# A helical minibinder against a YbaK/EbsC family protein

The starting design is a 75-residue minibinder that lays two helices against its target, a YbaK/EbsC family protein from Collinsella tanakaei. All structures and binding effects described here are computed predictions, and none is an experimental measurement.

Target sequence: MPYPDCDAKNLFVRDDEKRAYYLITLMGDRRVDLKEFRRRCGTRPLSLASAGDLGFIMGLESGSVTPLGLLSDEERKAAFSLDADFADDIIGAHSNDNTATVWMQAADLVRVIENHGNEARVIEL

Starting design: MPNPENLSPEERERFRANAAEVFAAALPLYLRVKAAYELLVKNGGDPRERRLRRRSLEVLEKFMERQRRRMEALA

Predicted structure:
Amino acid sequence: MPYPDCDAKNLFVRDDEKRAYYLITLMGDRRVDLKEFRRRCGTRPLSLASAGDLGFIMGLESGSVTPLGLLSDEERKAAFSLDADFADDIIGAHSNDNTATVWMQAADLVRVIENHGNEARVIEL
Amino acid sequence: MPNPENLSPEERERFRANAAEVFAAALPLYLRVKAAYELLVKNGGDPRERRLRRRSLEVLEKFMERQRRRMEALA
């Protein structure tokens, strides 16, 4: 594999008012501390978003969370947070039907999401 | 997206405009992935990497074509 074990882990979380959503992409062997993410990003209390939220906001099924799904977020409700460990690297993001992986520069993934109108940031996790 | 037949004129234009915005947002990404693929081919890059990048182009092309069709359906 030219891009070994770049299985990104994607976490889709929401605040306690169901008004803000965050898609967090990190290295597959990393764990995110949601309390620390909350402190760093100044969010309300966070929990995993439901399968219903995933479908409603991005048109994705459970188990197929992908940052490319943010291009289906018509209301731009979700913010993208990319683990800084991907900075300057190639990242793989699954297609929305989870049948293929799009390989691109991580900066280009951030840029496409920003160009769509969602908030996007690179953050140390 | 709701069924186009059930949309008000304002809703149709909103969804059409969104599809256009998505297409415009994806186009620079597509062009950069295409350029990277073409450079790999030109330089004789690893065949497996070339296939993966070609597949990435195909996925982006289909995605953008879906946005184009959506714009047409909502026109």

On the binder's first helix, F15 and N18 lie against target E74, and E21 forms a salt bridge with target R76. Farther along, binder A25 meets target N115 and H116, binder L29 rests on target M104 and V112, and binder R32 pairs with target D108.

On the second helix, R48, E49, L52 and R53 gather around the target's N-terminal P2 and Y3. Binder S56 hydrogen-bonds to the backbone of a target strand at T101 and W103, binder V59 and L60 cover target V102, and binder F63 touches target L71.

Each design is made from, and compared with, the best one so far, called the template. Mutations are always in the binder.

Design 1. M1Q/L29H/R32K/E49K changes the binder's free N-terminal residue and three interface residues: L29 on target M104 and V112, R32 on target D108, and E49 on target P2 and Y3. The sequence containing these mutations is predicted to bind far more loosely. No reliable bound arrangement emerges. A polar histidine may suit the hydrophobic patch poorly, but no single mutation can be blamed.

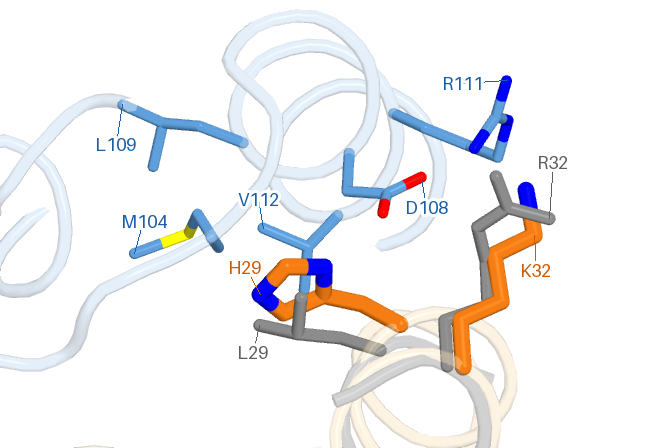
L29H and R32K overlaid on the starting pose near target M104, D108 and V112, with old side chains gray, new ones orange and target residues blue. Only one of the repeated predictions is pictured each time, with dashes for its possible hydrogen bonds; the description keeps to bonds found in a majority of the models.

Design 2. D46W replaces a loop aspartate that grazes target P2. Where this mutation is made, the computed affinity slips. The tryptophan only brushes target M1, so its large ring probably stays exposed, although such faint contacts do not explain the loss.

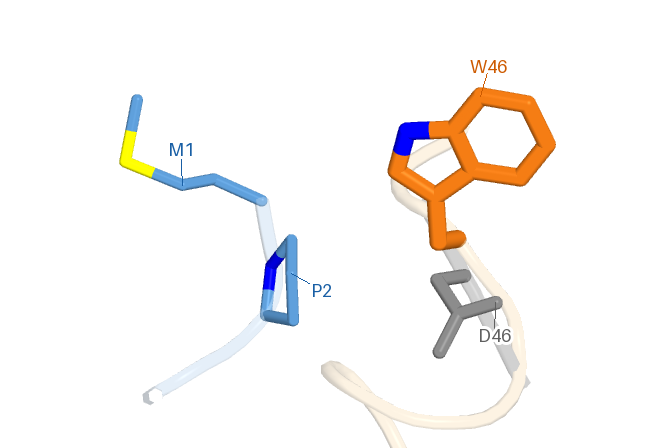
D46W beside target M1 and P2.

Design 3. A25I enlarges a first-helix alanine that lies against target N115 and H116. Judged against the template, the variant's modelled hold is looser. Isoleucine keeps both neighbors and adds target V112. The extra contact brings no benefit, which suggests that the helix sits too close here to accept a branched side chain.

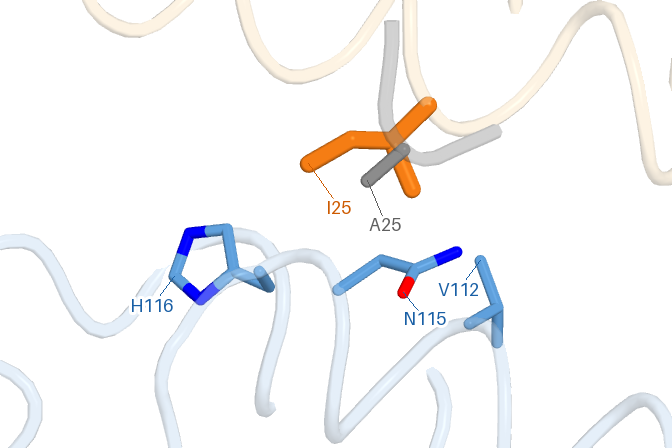
A25I with target V112, N115 and H116.

Design 4. V22I adds a carbon to a first-helix valine that only just reaches target L71 and H116. The sequence containing V22I is predicted to bind more tightly and becomes the template. Isoleucine settles against target L71, while binder N18 loses its hydrogen bond to target R76. Closing a small hydrophobic gap apparently outweighs that polar contact.

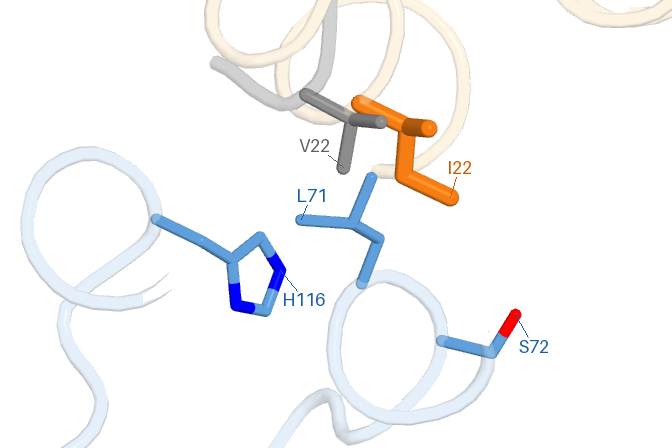
V22I near target L71, S72 and H116.

Design 5. E49A truncates a second-helix glutamate that leans on target Y3 and hydrogen-bonds to it. With this mutation, the predicted affinity falls steeply. The binder can no longer be placed with confidence. Alanine cannot make the hydrogen bond, and this particular template may depend on that attachment to the target's N-terminus.

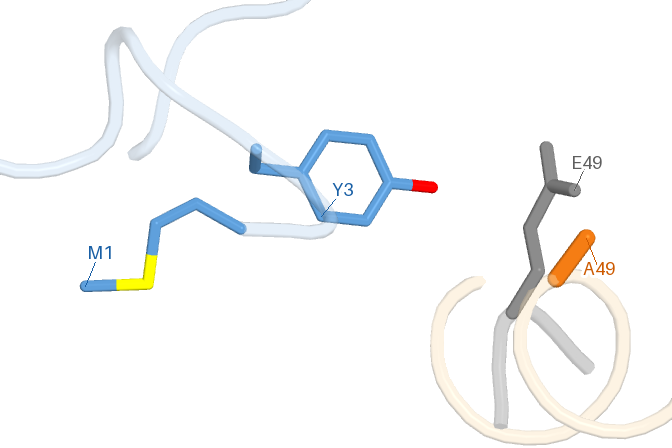
E49A with target M1 and Y3.

Design 6. R48E reverses the charge of a second-helix residue that has no lasting target contact in the current template. The variant's computed hold is firmer, and R48E is carried forward with V22I. The glutamate lies against target P2 but forms no salt bridge with the target. The gain may owe as much to removing arginine from the start of an arginine-rich helix as to the new contact.

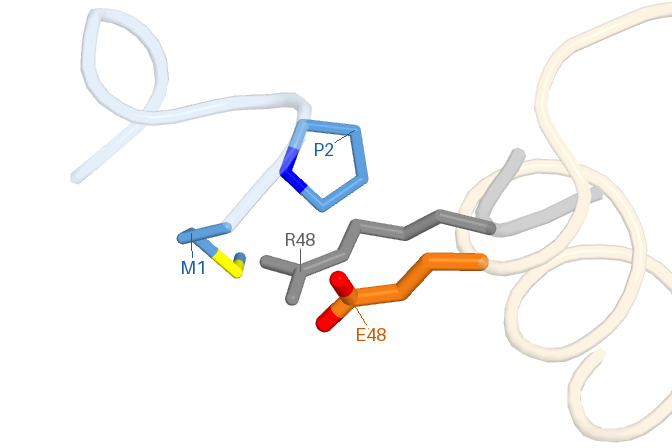
R48E beside target M1 and P2.

Design 7. P28L/R32L/A36R/F63W alters both helices. Binder P28 skims target N115, R32 pairs with target D108 but lies near the like charge of target R111, A36 has no steady partner, and F63 touches target L71. The sequence containing all four is expected to bind more tightly and becomes the template. Binder L28 now covers target V112 and N115, and L32 rests on target D108 and R111. Binder R36 meets target Q105 and takes over the salt bridge to target D108, while W63 spans target L68 and L71. The first helix also adjusts, bringing R14 onto target E74, I22 from target L71 to S72, and A25 from target N115 and H116 to L71. Broader hydrophobic cover and less charge repulsion plausibly help, but their shares cannot be separated.

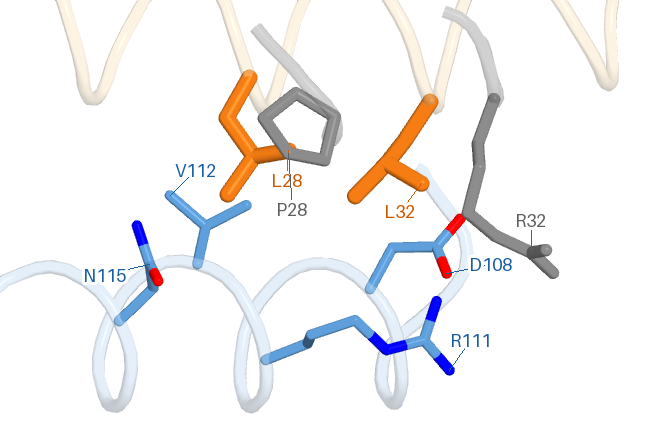
R32L and P28L with target D108, R111, V112 and N115.

Design 8. A25S/L32I/E48Y/E49Q changes the alanine on target L71, the leucine on target D108 and R111, and the glutamates by target P2 and Y3. Where these mutations are made, the modelled affinity is roughly preserved, and the template stays. Serine keeps target L71 and isoleucine keeps target D108, but binder positions 48, 49, 52 and 53 lose contacts with the target's N-terminus. Binder V59 gains target A100, and binder R66 pairs with target D97. Either these gains compensate or the N-terminal contacts now matter little.

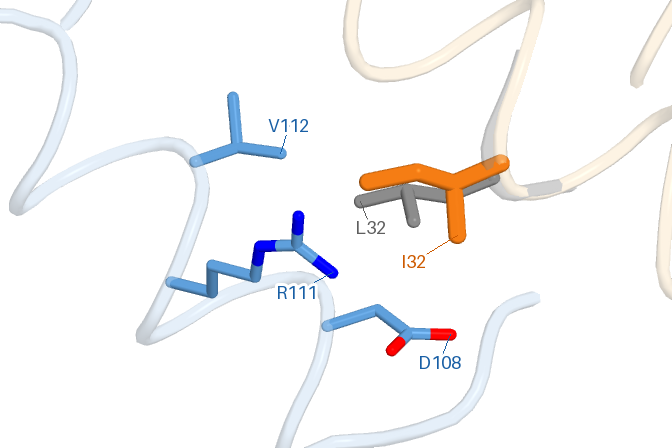
L32I near target D108, R111 and V112.

Design 9. E21N/E48I/R53Y/R66N replaces, in order, a salt-bridge partner of target R76, a neighbor of target P2, a hydrogen-bond partner of target Y3 and an unengaged arginine. Judged against the template, the predicted hold is neither firmer nor looser, and the mutations are not kept. Binder Y53 lies across target I90, W103 and M104 and hydrogen-bonds to target Q105, while I48 meets target Y3. Binder N21 and N66 only graze target R76 and D97, respectively. The new aromatic packing may offset the lost salt bridge.

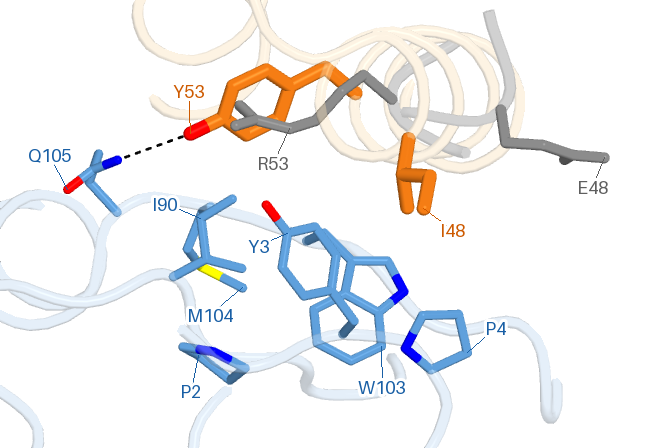
R53Y and E48I with target P2, Y3, I90, W103, M104 and Q105.

Design 10. V59A trims a second-helix valine that rests on target V102. The sequence containing V59A is computed to bind about as tightly as the template, which is retained. Alanine makes only glancing contact with target A100 and V102, and binder R66 gains a salt bridge to target D97. The valine's packing seems modest or replaceable.

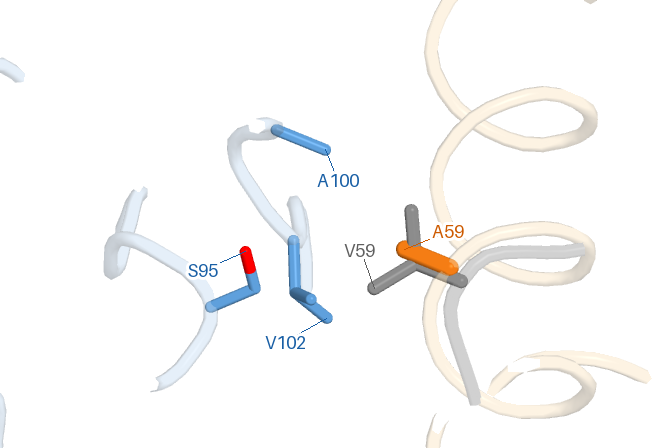
V59A near target S95, A100 and V102.

Design 11. N18Q/A25F/L32F/D46N changes three first-helix residues, N18 on target E74, A25 on target L71 and L32 on target D108 and R111, along with the loop aspartate near target P2. With these mutations, the expected affinity drops sharply. Binder F25 contacts target L68, L71, V112 and H116, and F32 adds target V112, but Q18 and R14 draw away from target E74. A ring at position 25 may wedge the helix outward, in keeping with A25I, though this design does not isolate it.

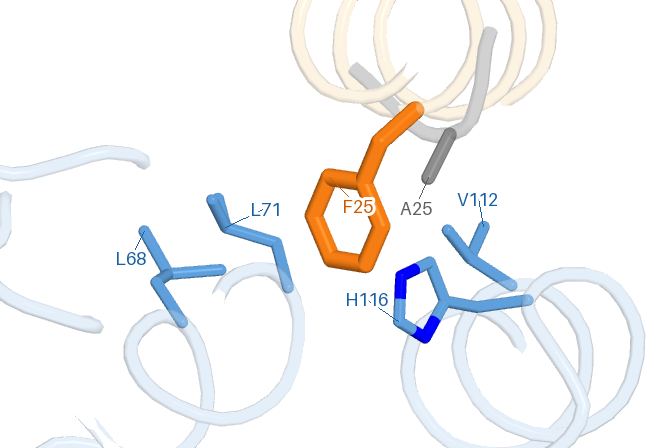
A25F among target L68, L71, V112 and H116.

Design 12. E49A returns, now in a template that includes R48E and the mutations of design 7, where the glutamate lies against target P2 and Y3. The variant's modelled hold is about the same, and the template stands. Alanine makes no steady contact, and binder R53 loses its hydrogen bond to target Y3. The contrast with design 5 suggests that an interface strengthened elsewhere can spare a contact it once needed.

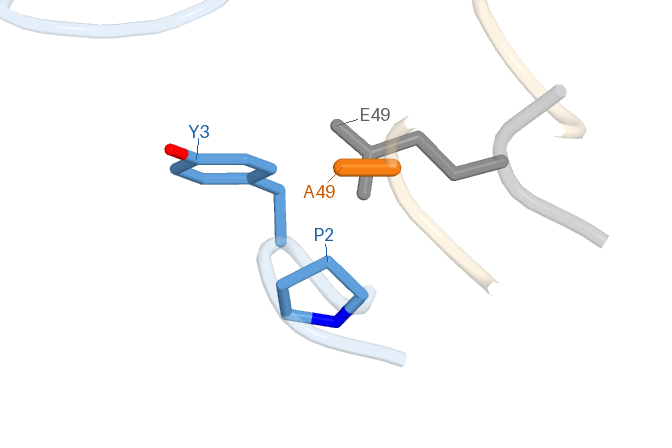
E49A with target P2 and Y3.

Design 13. A25V adds two methyl groups to the alanine facing target L71. The sequence containing A25V is predicted to bind far more loosely. Valine reaches target V112 and H116 as well as L71, but binder R14 loses its packing against target E74 and binder R53 its hydrogen bond to target Y3. As with isoleucine, crowding probably disturbs how the binder sits, and β-branching is also less favorable in a helix.

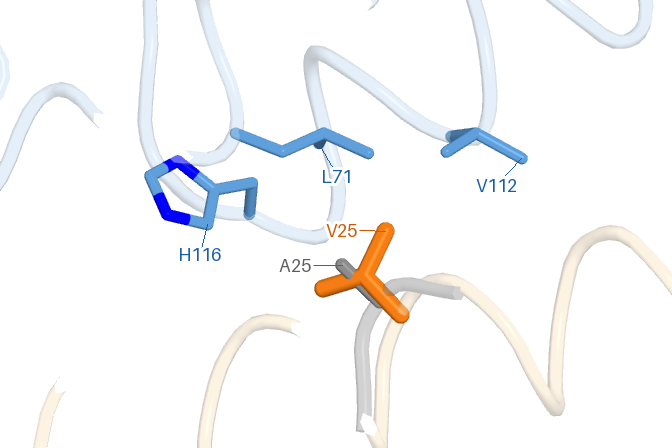
A25V with target L71, V112 and H116.

Design 14. E49M puts a flexible nonpolar chain in place of the glutamate on target P2 and Y3. Where it is made, the computed affinity is essentially preserved, and the mutation is not adopted. Methionine touches target Y3 and I90, and binder R53 moves its hydrogen bond from target Y3 to Q105. This edge of the interface appears to allow several comparable arrangements.

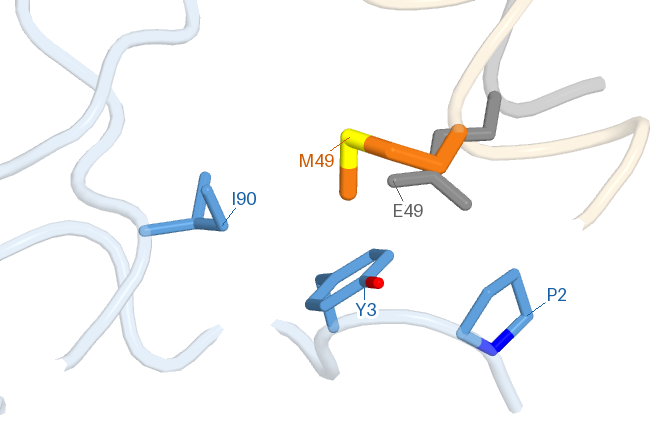
E49M near target P2, Y3 and I90.

Design 15. L28F exchanges the leucine on target V112 and N115 for an aromatic residue. The variant's predicted hold is level with that of the template, which remains in place. Phenylalanine keeps the same partners, and contacts gained elsewhere, such as binder L29 with target L68, bring no evident advantage. Leucine probably covers this surface well enough already.

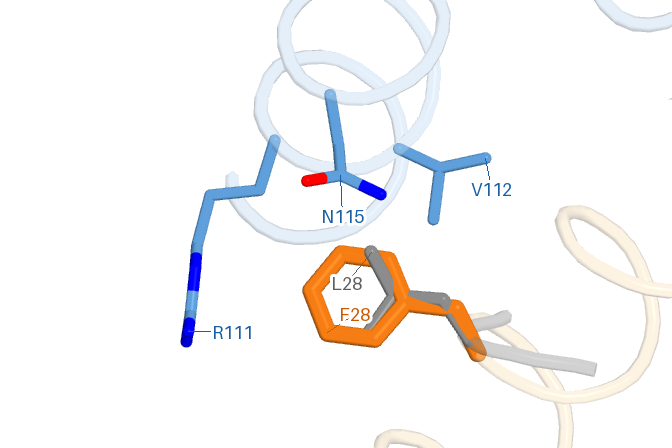
L28F beside target R111, V112 and N115.

Design 16. E49D shortens the glutamate on target P2 and Y3 while keeping its charge. The sequence containing E49D is expected to bind with little change in tightness and is not carried forward. Aspartate rests on target Y3 and hydrogen-bonds to it. Such a bond at the rim likely competes with water and adds little to this template.

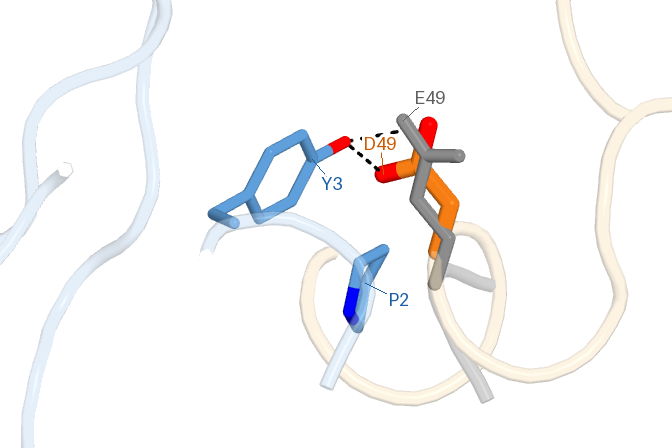
E49D with target P2 and Y3.

Design 17. R14I/A25Q/R36F/E49D replaces the arginines paired with target E74 and D108, the alanine on target L71 and the glutamate on target P2 and Y3. Where these mutations are made, the predicted affinity plunges. The modelling finds no dependable placement, so new contacts cannot be assigned. Since E49D alone is tolerated, the likely causes are the lost salt bridges, the bulk at position 25, or both.

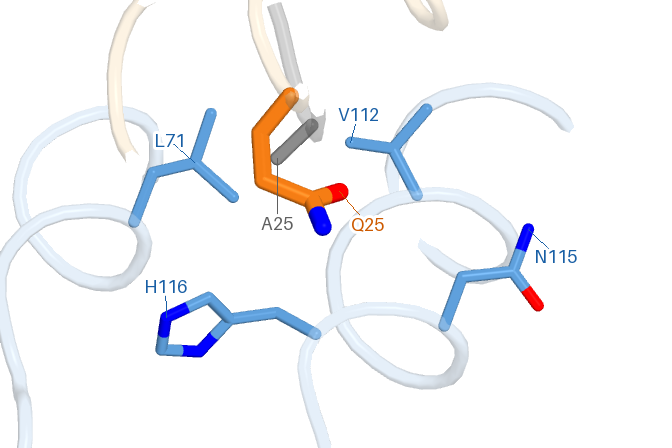
A25Q near target L71, V112, N115 and H116.

The best design overall is design 7, which carries V22I/P28L/R32L/A36R/R48E/F63W. Its interface is modelled with confidence, and it is predicted to bind far better than the starting design.

Final design: MPNPENLSPEERERFRANAAEIFAAALLLYLLVKARYELLVKNGGDPEERRLRRRSLEVLEKWMERQRRRMEALA

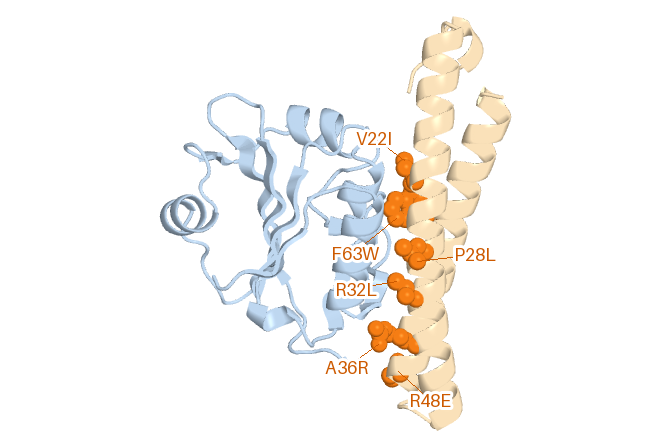
The final complex, with the target pale blue, the binder pale orange and side chains that differ from the start shown as orange spheres.

The predictions favor a binder that covers the target's hydrophobic surface at L68, L71, V102, M104 and V112. Binder L28, L29, L60 and W63 supply much of that cover, with isoleucine preferred to valine at position 22. Polar contacts frame it: binder R14, E21 and R36 pair with target E74, R76 and D108, respectively, and binder S56 hydrogen-bonds to the backbone of target W103. The favored arrangement has a nonpolar residue at binder position 32, beside target R111, and arginine one turn along at 36, although the evidence for these, and for L28 and W63, comes from a joint change.

The predictions also favor keeping binder position 25 small. Alanine fits and serine is tolerated in combination, whereas every design with a larger residue there fares worse, even when it touches more of the target. Tryptophan at binder position 46 and arginine at 48 are likewise best avoided. Once the rest of the interface is in place, binder position 49 accepts varied side chains, 59 accepts alanine and 28 accepts phenylalanine, all without a predicted gain.